The target is acyl carrier protein from Bacillus cereus: MADVLERVTKIIVDRLGVEETEVVPAASFKEDLGADSLDVVELVMQLEDEFEMEISDEDAEKIATVGDAVTYIESHL

The starting antibody Fv, with heavy (HC) and light (LC) chains each numbered sequentially: VH: QVQLVQSGAEVKKPGASVKVSCKAFGYNFTRLVIHWVRQAPGQGLEWVGWIVIRIAMTNYAQKFQGRVTMTRDTSISTAYMELSRLRSDDTAVYYCARDHSSPYGFDIWGQGTMVTVSS VL: DIQMTQSPSSVSASVGDRVTIACRASESIRKLLNWYQQRPGKAPQLLIYAASNLQSGVPSRFSGSGSGTDFTLTINSLQPEDFATYYCQQDRNSQYTFGGGTKLEIK

Co-folded model of the target and the binder:
Amino acid sequence: MADVLERVTKIIVDRLGVEETEVVPAASFKEDLGADSLDVVELVMQLEDEFEMEISDEDAEKIATVGDAVTYIESHL
Amino acid sequence: QVQLVQSGAEVKKPGASVKVSCKAFGYNFTRLVIHWVRQAPGQGLEWVGWIVIRIAMTNYAQKFQGRVTMTRDTSISTAYMELSRLRSDDTAVYYCARDHSSPYGFDIWGQGTMVTVSS
Amino acid sequence: DIQMTQSPSSVSASVGDRVTIACRASESIRKLLNWYQQRPGKAPQLLIYAASNLQSGVPSRFSGSGSGTDFTLTINSLQPEDFATYYCQQDRNSQYTFGGGTKLEIK
């Protein structure tokens, strides 16, 4: 469980080219980390691969922050 | 063993349309983002657009807006690019390439499809 | 649109030389820059992603550096197979703009 945030952070840093220190639970993918719509789609697909889960398009639309992603993943493990 | 295989060369008249196919092997097609890139003879690479296969979401370079359509058929793992109202300066090799969650960048390219537009 | 400018447009060099190719973005693209090699008659091949990460199977004589607007590709100790055209590409926004290319020719 502690490694969910670590694994999510690595994916975000690699996809968006941000610094690890910018990736905090409150950070918005679009507004704080500069992700566009394609970035968000690709991030969700990477998270599905990493955690071997399926995230519906409806649920993916509710994932706006780093914390949202971590909470979703932890609740669906 | 992942590969993208494109349809064969096309010769078209100005004003016609062309539809190039790109079939994916050895990967889960619905998890791909397919890019299209063209290269006119002796020229550099020019990005045309992308399609997110799972949801058919597209984005096109500004110069192609209104002339290009990207689609896919998931039942046969094939992406398509259709370019309409062809002109002689659309003569180019058209590549499909995958953008995939890891590694980043376009790591797998199709062999290219030559499209010649001549009067 | 983010404009990508490569320099030089061509370079002549000998086997064993060190070559540096520059790429400049019209606005910051962070580290989101890729490098491709294209041999005559072939599709491009990814060399480097995210400015400095070598793609699997790429020889260690290739290296990339830079962030923001200024990036370089360096090839140490050129080999015969390195004579090709090199392209940078920005990956910061949904428009994926390529540089104009740098043709590396044998002297």

All structures and binding effects described here are computed, not measured.

## HC R31G + V33L

The first mutant, HC R31G + V33L, is predicted to bind more weakly than the starting design, which remains our reference. HC Arg31 forms salt bridges with target Glu48 and Asp49 and rests on Met45, hydrogen-bonding to its backbone, while HC Val33 meets target Leu38 and Glu42. Glycine cannot supply arginine's interactions, but the mutant has no reliable pose to explain the loss.

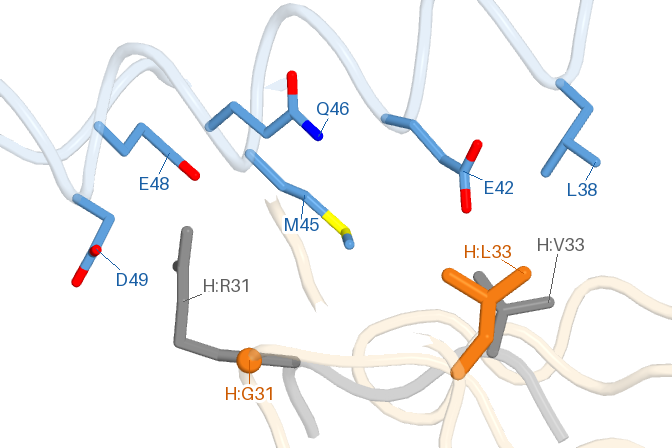
HC R31G + V33L near target Leu38, Glu42, Met45, Glu48 and Asp49, with old side chains gray, new ones orange and target residues blue. Each close-up shows one of several predicted models, with close polar atoms joined by dashes; only those that persist from model to model count as bonds in the text.

## HC Y104R

Introducing HC Y104R improves predicted binding, and this mutant becomes the reference. The CDR-H3 tyrosine lies against target Asp14, Arg15 and Gln46, hydrogen-bonding to the last, whereas the arginine finds no lasting partner. Contacts therefore don't explain the gain, though positive charge may suit this acidic target.

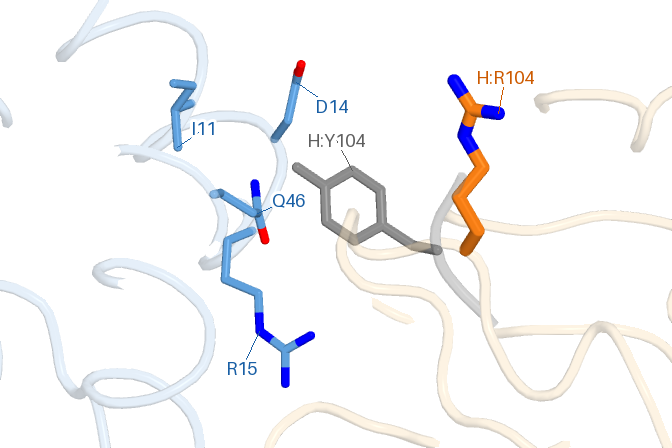
HC Y104R with target Ile11, Asp14, Arg15 and Gln46.

## HC R31F + V33Y

In this binder, HC R31F + V33Y sharply reduces modelled binding and is dropped. Aromatic rings replace both the arginine that pairs with target Glu48 and Asp49 and the small valine against Leu38. Lost charge and crowding in CDR-H1 are plausible causes, but no dependable pose emerges.

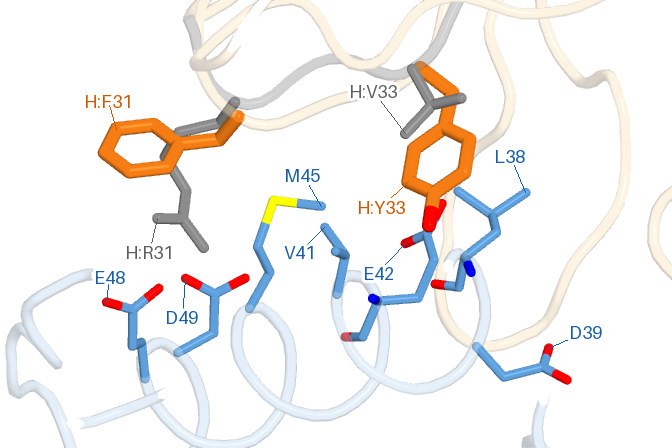
HC R31F + V33Y laid onto the reference pose, near target Leu38, Glu42, Met45, Glu48 and Asp49.

## HC V33N + LC N93S

For HC V33N + LC N93S, computed binding is on par with the reference, which stays. HC Asn33 trades packing against target Leu38 for a hydrogen bond to Glu42, and LC Ser93 gives up a glancing contact with target Asp36. HC Arg31 releases target Met45 and Glu48, perhaps offset by HC Val52 and Arg54 settling against that methionine.

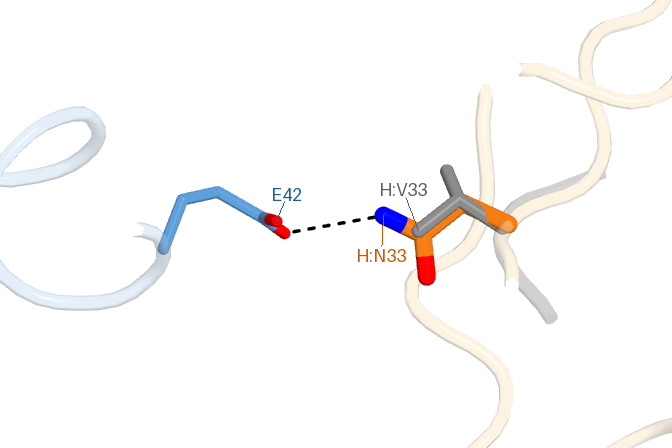
HC V33N beside target Glu42, with the old binder laid onto the new pose.

## HC R31L + LC R92K

With HC R31L + LC R92K introduced, predicted binding weakens, so neither is kept. HC Leu31 touches target Asp49 but cannot form the arginine's salt bridges. In CDR-L3, Lys92 loses the hydrogen bond to the target Gly34 backbone and only grazes Asp39. Either loss could contribute.

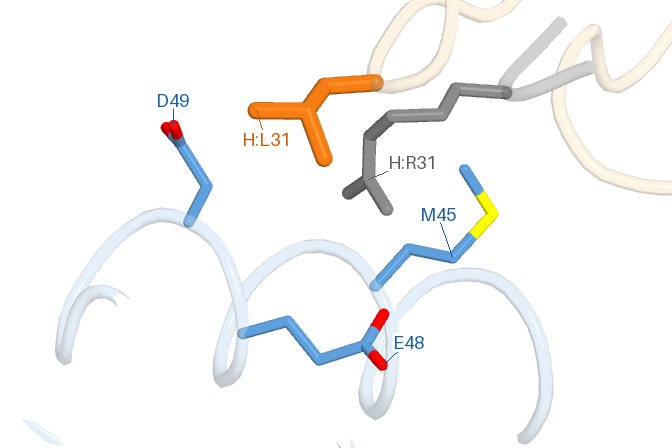
HC R31L with target Met45, Glu48 and Asp49.

## HC R31L + S101H

HC R31L + S101H reduces computed binding, and the reference stands. HC His101 improves on serine's faint contacts, packing against target Met45 and Gln46 and bonding to the latter through its backbone. However, HC Leu31 merely brushes Met45, and LC Ser94 loses its backbone bond to target Asp36. The added packing apparently cannot cover these losses and the missing salt bridges.

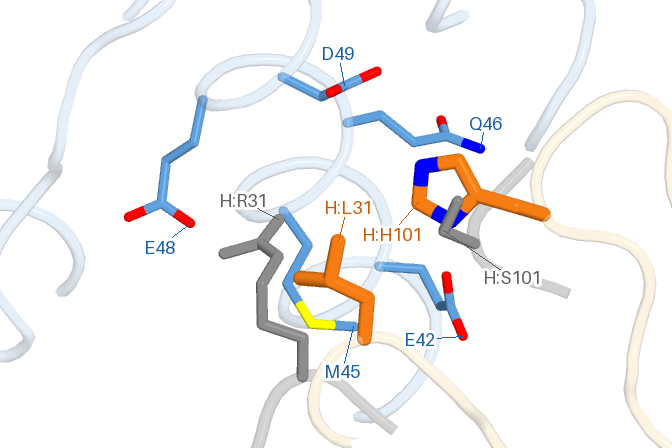
HC R31L + S101H with target Glu42, Met45, Gln46, Glu48 and Asp49.

## LC L32H + S94Q

The LC L32H + S94Q mutant is expected to bind less well than the reference and is set aside. LC Leu32 covers target Leu16 and Gly17, while the more polar histidine hardly reaches Arg15. LC Gln94 lies against target Asp36 without serine's hydrogen bonds. New polar contacts from the heavy chain, including HC Arg104 to target Glu42, seem insufficient compensation.

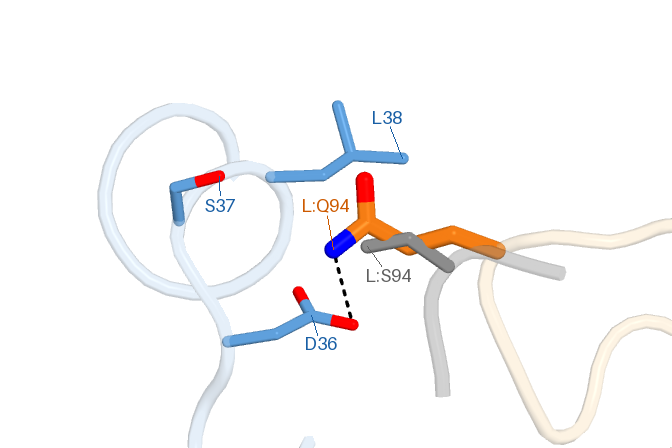
LC S94Q with target Asp36, Ser37 and Leu38.

## HC S101R + S102T

Adding HC S101R + S102T leaves predicted binding essentially unchanged, and the serines stay. HC Arg101 gains salt bridges to target Glu42 and Asp49 and packs along Met45 and Gln46, while HC Thr102 turns packing against Gln46 into a hydrogen bond. The cost of desolvating and ordering a long, charged side chain may cancel the richer contacts.

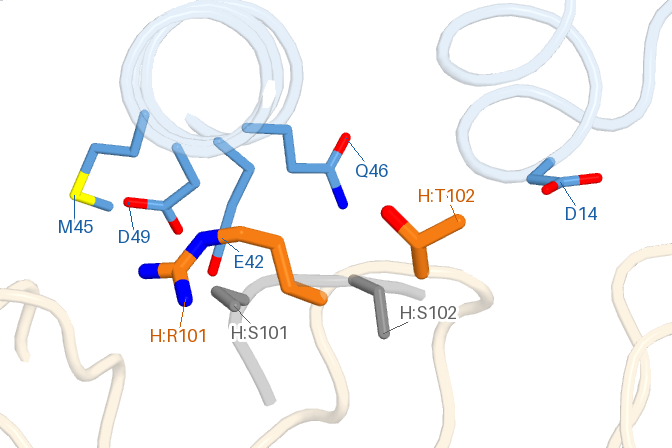
HC S101R + S102T with target Glu42, Met45, Gln46 and Asp49.

## HC D99T + LC S94N

HC D99T + LC S94N does not appreciably alter modelled binding and is not carried forward. Threonine removes a negative charge close to target Glu42, which should help. But LC Asn94 loses serine's hydrogen bonds to target Asp36, and LC Tyr96 slips off target Leu38, so the effects may offset each other.

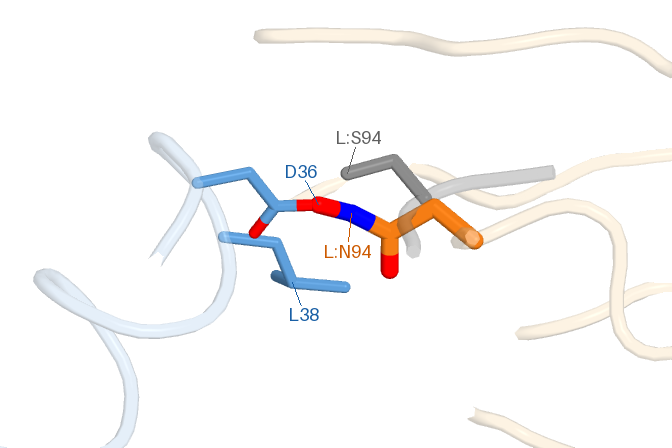
LC S94N with target Asp36 and Leu38.

## HC L32Y + LC L32F

For HC L32Y + LC L32F, predicted binding is stronger, making this the new reference. HC position 32 has no persistent target contact before or after. LC Phe32 sits on target Gly17, where leucine also reached Leu16. Elsewhere, HC Arg54 gains a hydrogen bond to the target Ile55 backbone, and HC Ser101 bonds to target Arg15 and Glu42. The benefit may come from reseating the loops, and neither replacement can be credited alone.

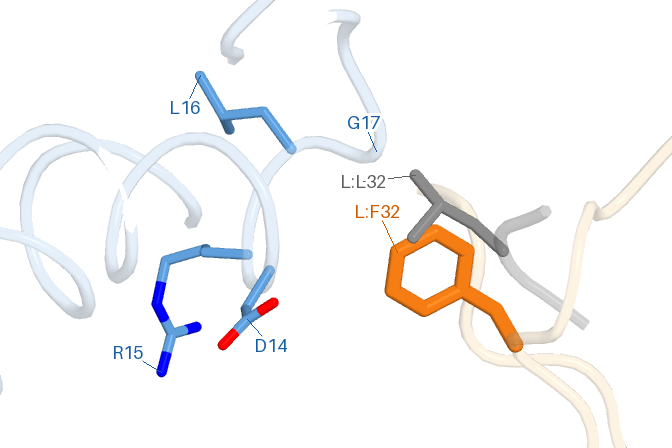
LC L32F with target Asp14, Arg15, Leu16 and Gly17.

## LC R30L + Y96F

When LC R30L + Y96F goes in, computed binding improves, and both replacements join the reference. LC Leu30 stays against target Gly17 but gives up arginine's hydrogen bond to its backbone. LC Phe96 packs against target Leu38, as tyrosine did. No new contact explains the gain, though these nonpolar side chains may be cheaper to bury.

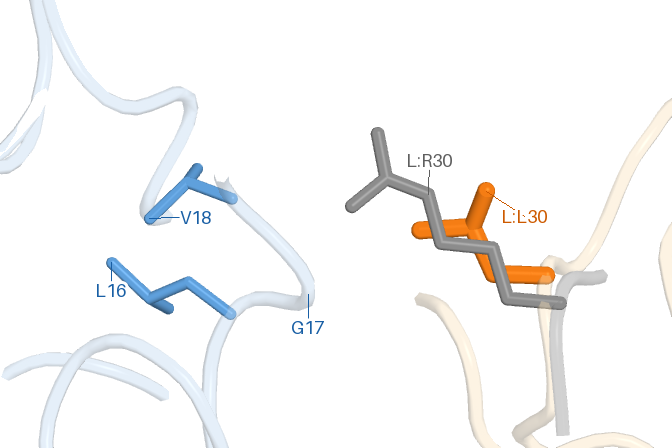
LC R30L with target Leu16, Gly17 and Val18.

## HC R104Y

The reversion HC R104Y greatly reduces predicted binding, so arginine stays. In the current reference, HC Arg104 forms salt bridges with target Asp39 and Glu42, despite lying near the like-charged Arg15. Tyrosine only rests on Arg15, and the hydrogen bonds from HC Ser101 to target Glu42 and HC Ser102 to target Arg15 disappear. This single replacement suggests that arginine both complements the acidic helix and steadies CDR-H3.

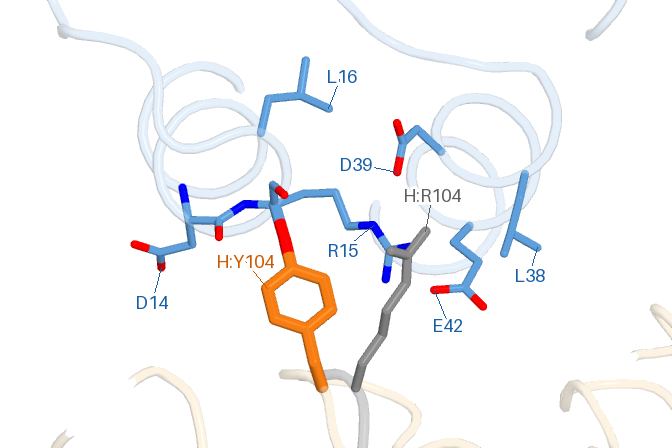
HC R104Y with target Arg15, Asp39 and Glu42 and their neighbours.

## HC W50M + S101M

The HC W50M + S101M mutant is modelled as binding far more weakly than the reference and is discarded. HC Met50 still meets target Leu38, but without tryptophan's broad, rigid ring. HC Met101 keeps the backbone bond to target Arg15 while exchanging serine's hydrogen bond and packing at Glu42 for contact with Met45. HC Ser102 also loses its bond to Arg15. Either replacement could be responsible.

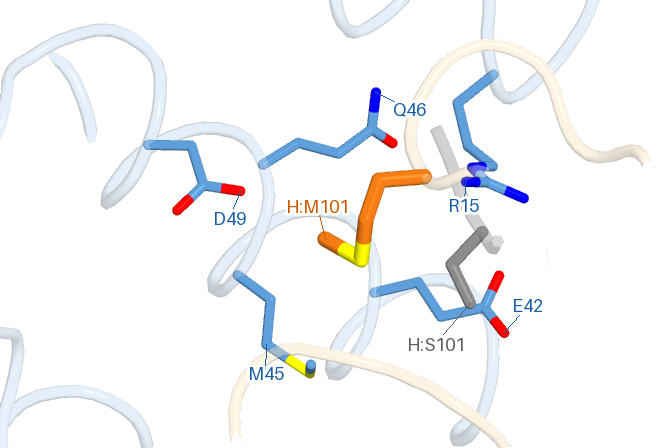
HC S101M with target Arg15, Glu42, Met45, Gln46 and Asp49.

## HC V33L + LC S94T

Introducing HC V33L + LC S94T severely weakens predicted binding, and the reference holds. HC Leu33 engages target Leu38 more fully than valine does, while LC Thr94 touches target Asp36 but loses serine's hydrogen bonds there and its contact with Leu38. HC Met57 also leaves target Ser37. Each replacement adds just one carbon, so at least one site may have little spare room.

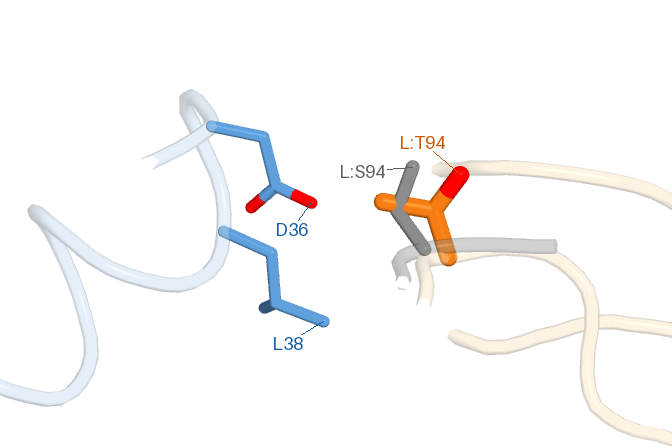
LC S94T with target Asp36 and Leu38.

## LC K31L + R92F

LC K31L + R92F makes no real difference to computed binding and is not adopted. The lysine and arginine only skim target Asp14 and Leu16, respectively, and their hydrophobic replacements find no stable contact. Both positions look peripheral in this pose.

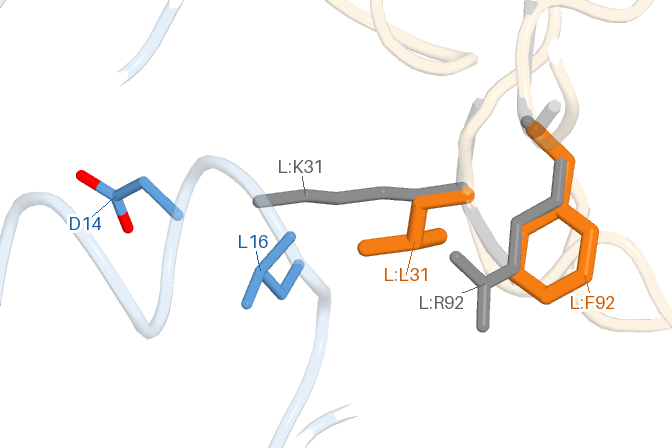
LC K31L + R92F with target Asp14 and Leu16.

## HC R31K

For HC R31K, expected binding is level with the reference, which keeps its arginine. Lysine gives up the contacts with target Met45, Glu48 and Asp49 and pairs with Glu54 instead. A positive charge near this acidic patch seems to matter more than its exact partner.

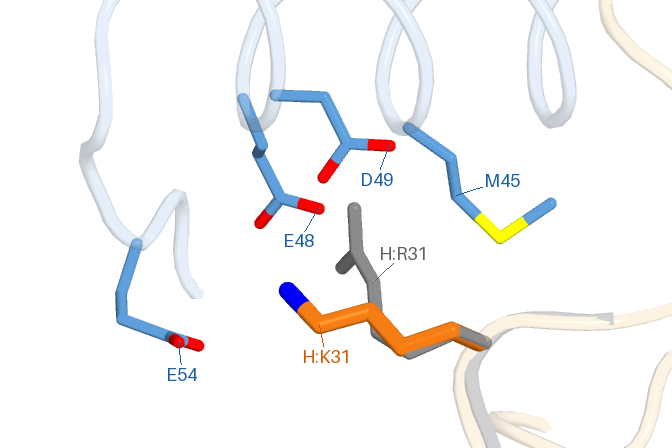
HC R31K with target Met45, Glu48, Asp49 and Glu54.

## The resulting design

The best design carries HC L32Y + Y104R and LC R30L + L32F + Y96F, and is predicted to bind far better than the starting Fv, with a confidently modelled interface.

Its sequence: VH: QVQLVQSGAEVKKPGASVKVSCKAFGYNFTRYVIHWVRQAPGQGLEWVGWIVIRIAMTNYAQKFQGRVTMTRDTSISTAYMELSRLRSDDTAVYYCARDHSSPRGFDIWGQGTMVTVSS VL: DIQMTQSPSSVSASVGDRVTIACRASESILKFLNWYQQRPGKAPQLLIYAASNLQSGVPSRFSGSGSGTDFTLTINSLQPEDFATYYCQQDRNSQFTFGGGTKLEIK

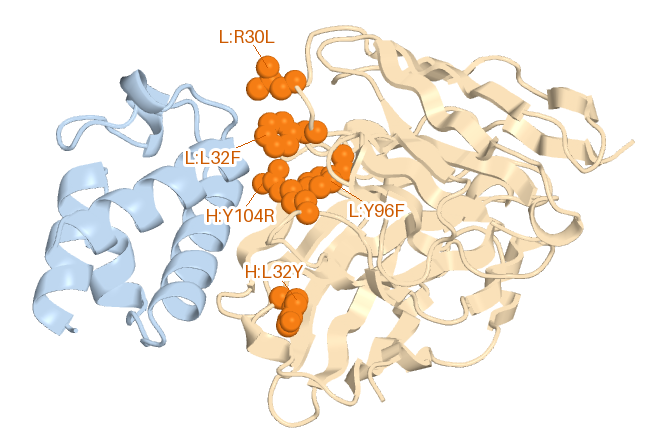
The whole final complex, with the target pale blue, the binder pale orange and side chains that differ from the start as orange spheres.

## What the target wants

The predictions favor positive charge facing the target's acidic residues. The clearest case is HC Arg104, against target Asp39 and Glu42. HC position 31 accepts arginine or lysine, and HC Arg54, never varied, pairs with target Glu48 and Asp57. Extra charge is not automatically useful, since the mutant carrying HC Arg101 gains nothing.

They also favor nonpolar cover for two patches: HC Trp50 and LC Phe96 on target Leu38, and LC Leu30 and Phe32 over the target's Arg15 to Gly17 stretch. Serines supply close hydrogen bonds, LC Ser94 to target Asp36, HC Ser101 to target Glu42 and Arg15, and HC Ser102 to Arg15.

The models argue against returning to tyrosine at HC 104. More tentatively, because the evidence comes from paired replacements, they disfavor uncharged residues at HC 31, leucine or tyrosine at HC 33, methionines at HC 50 and 101, histidine at LC 32, and glutamine or threonine at LC 94.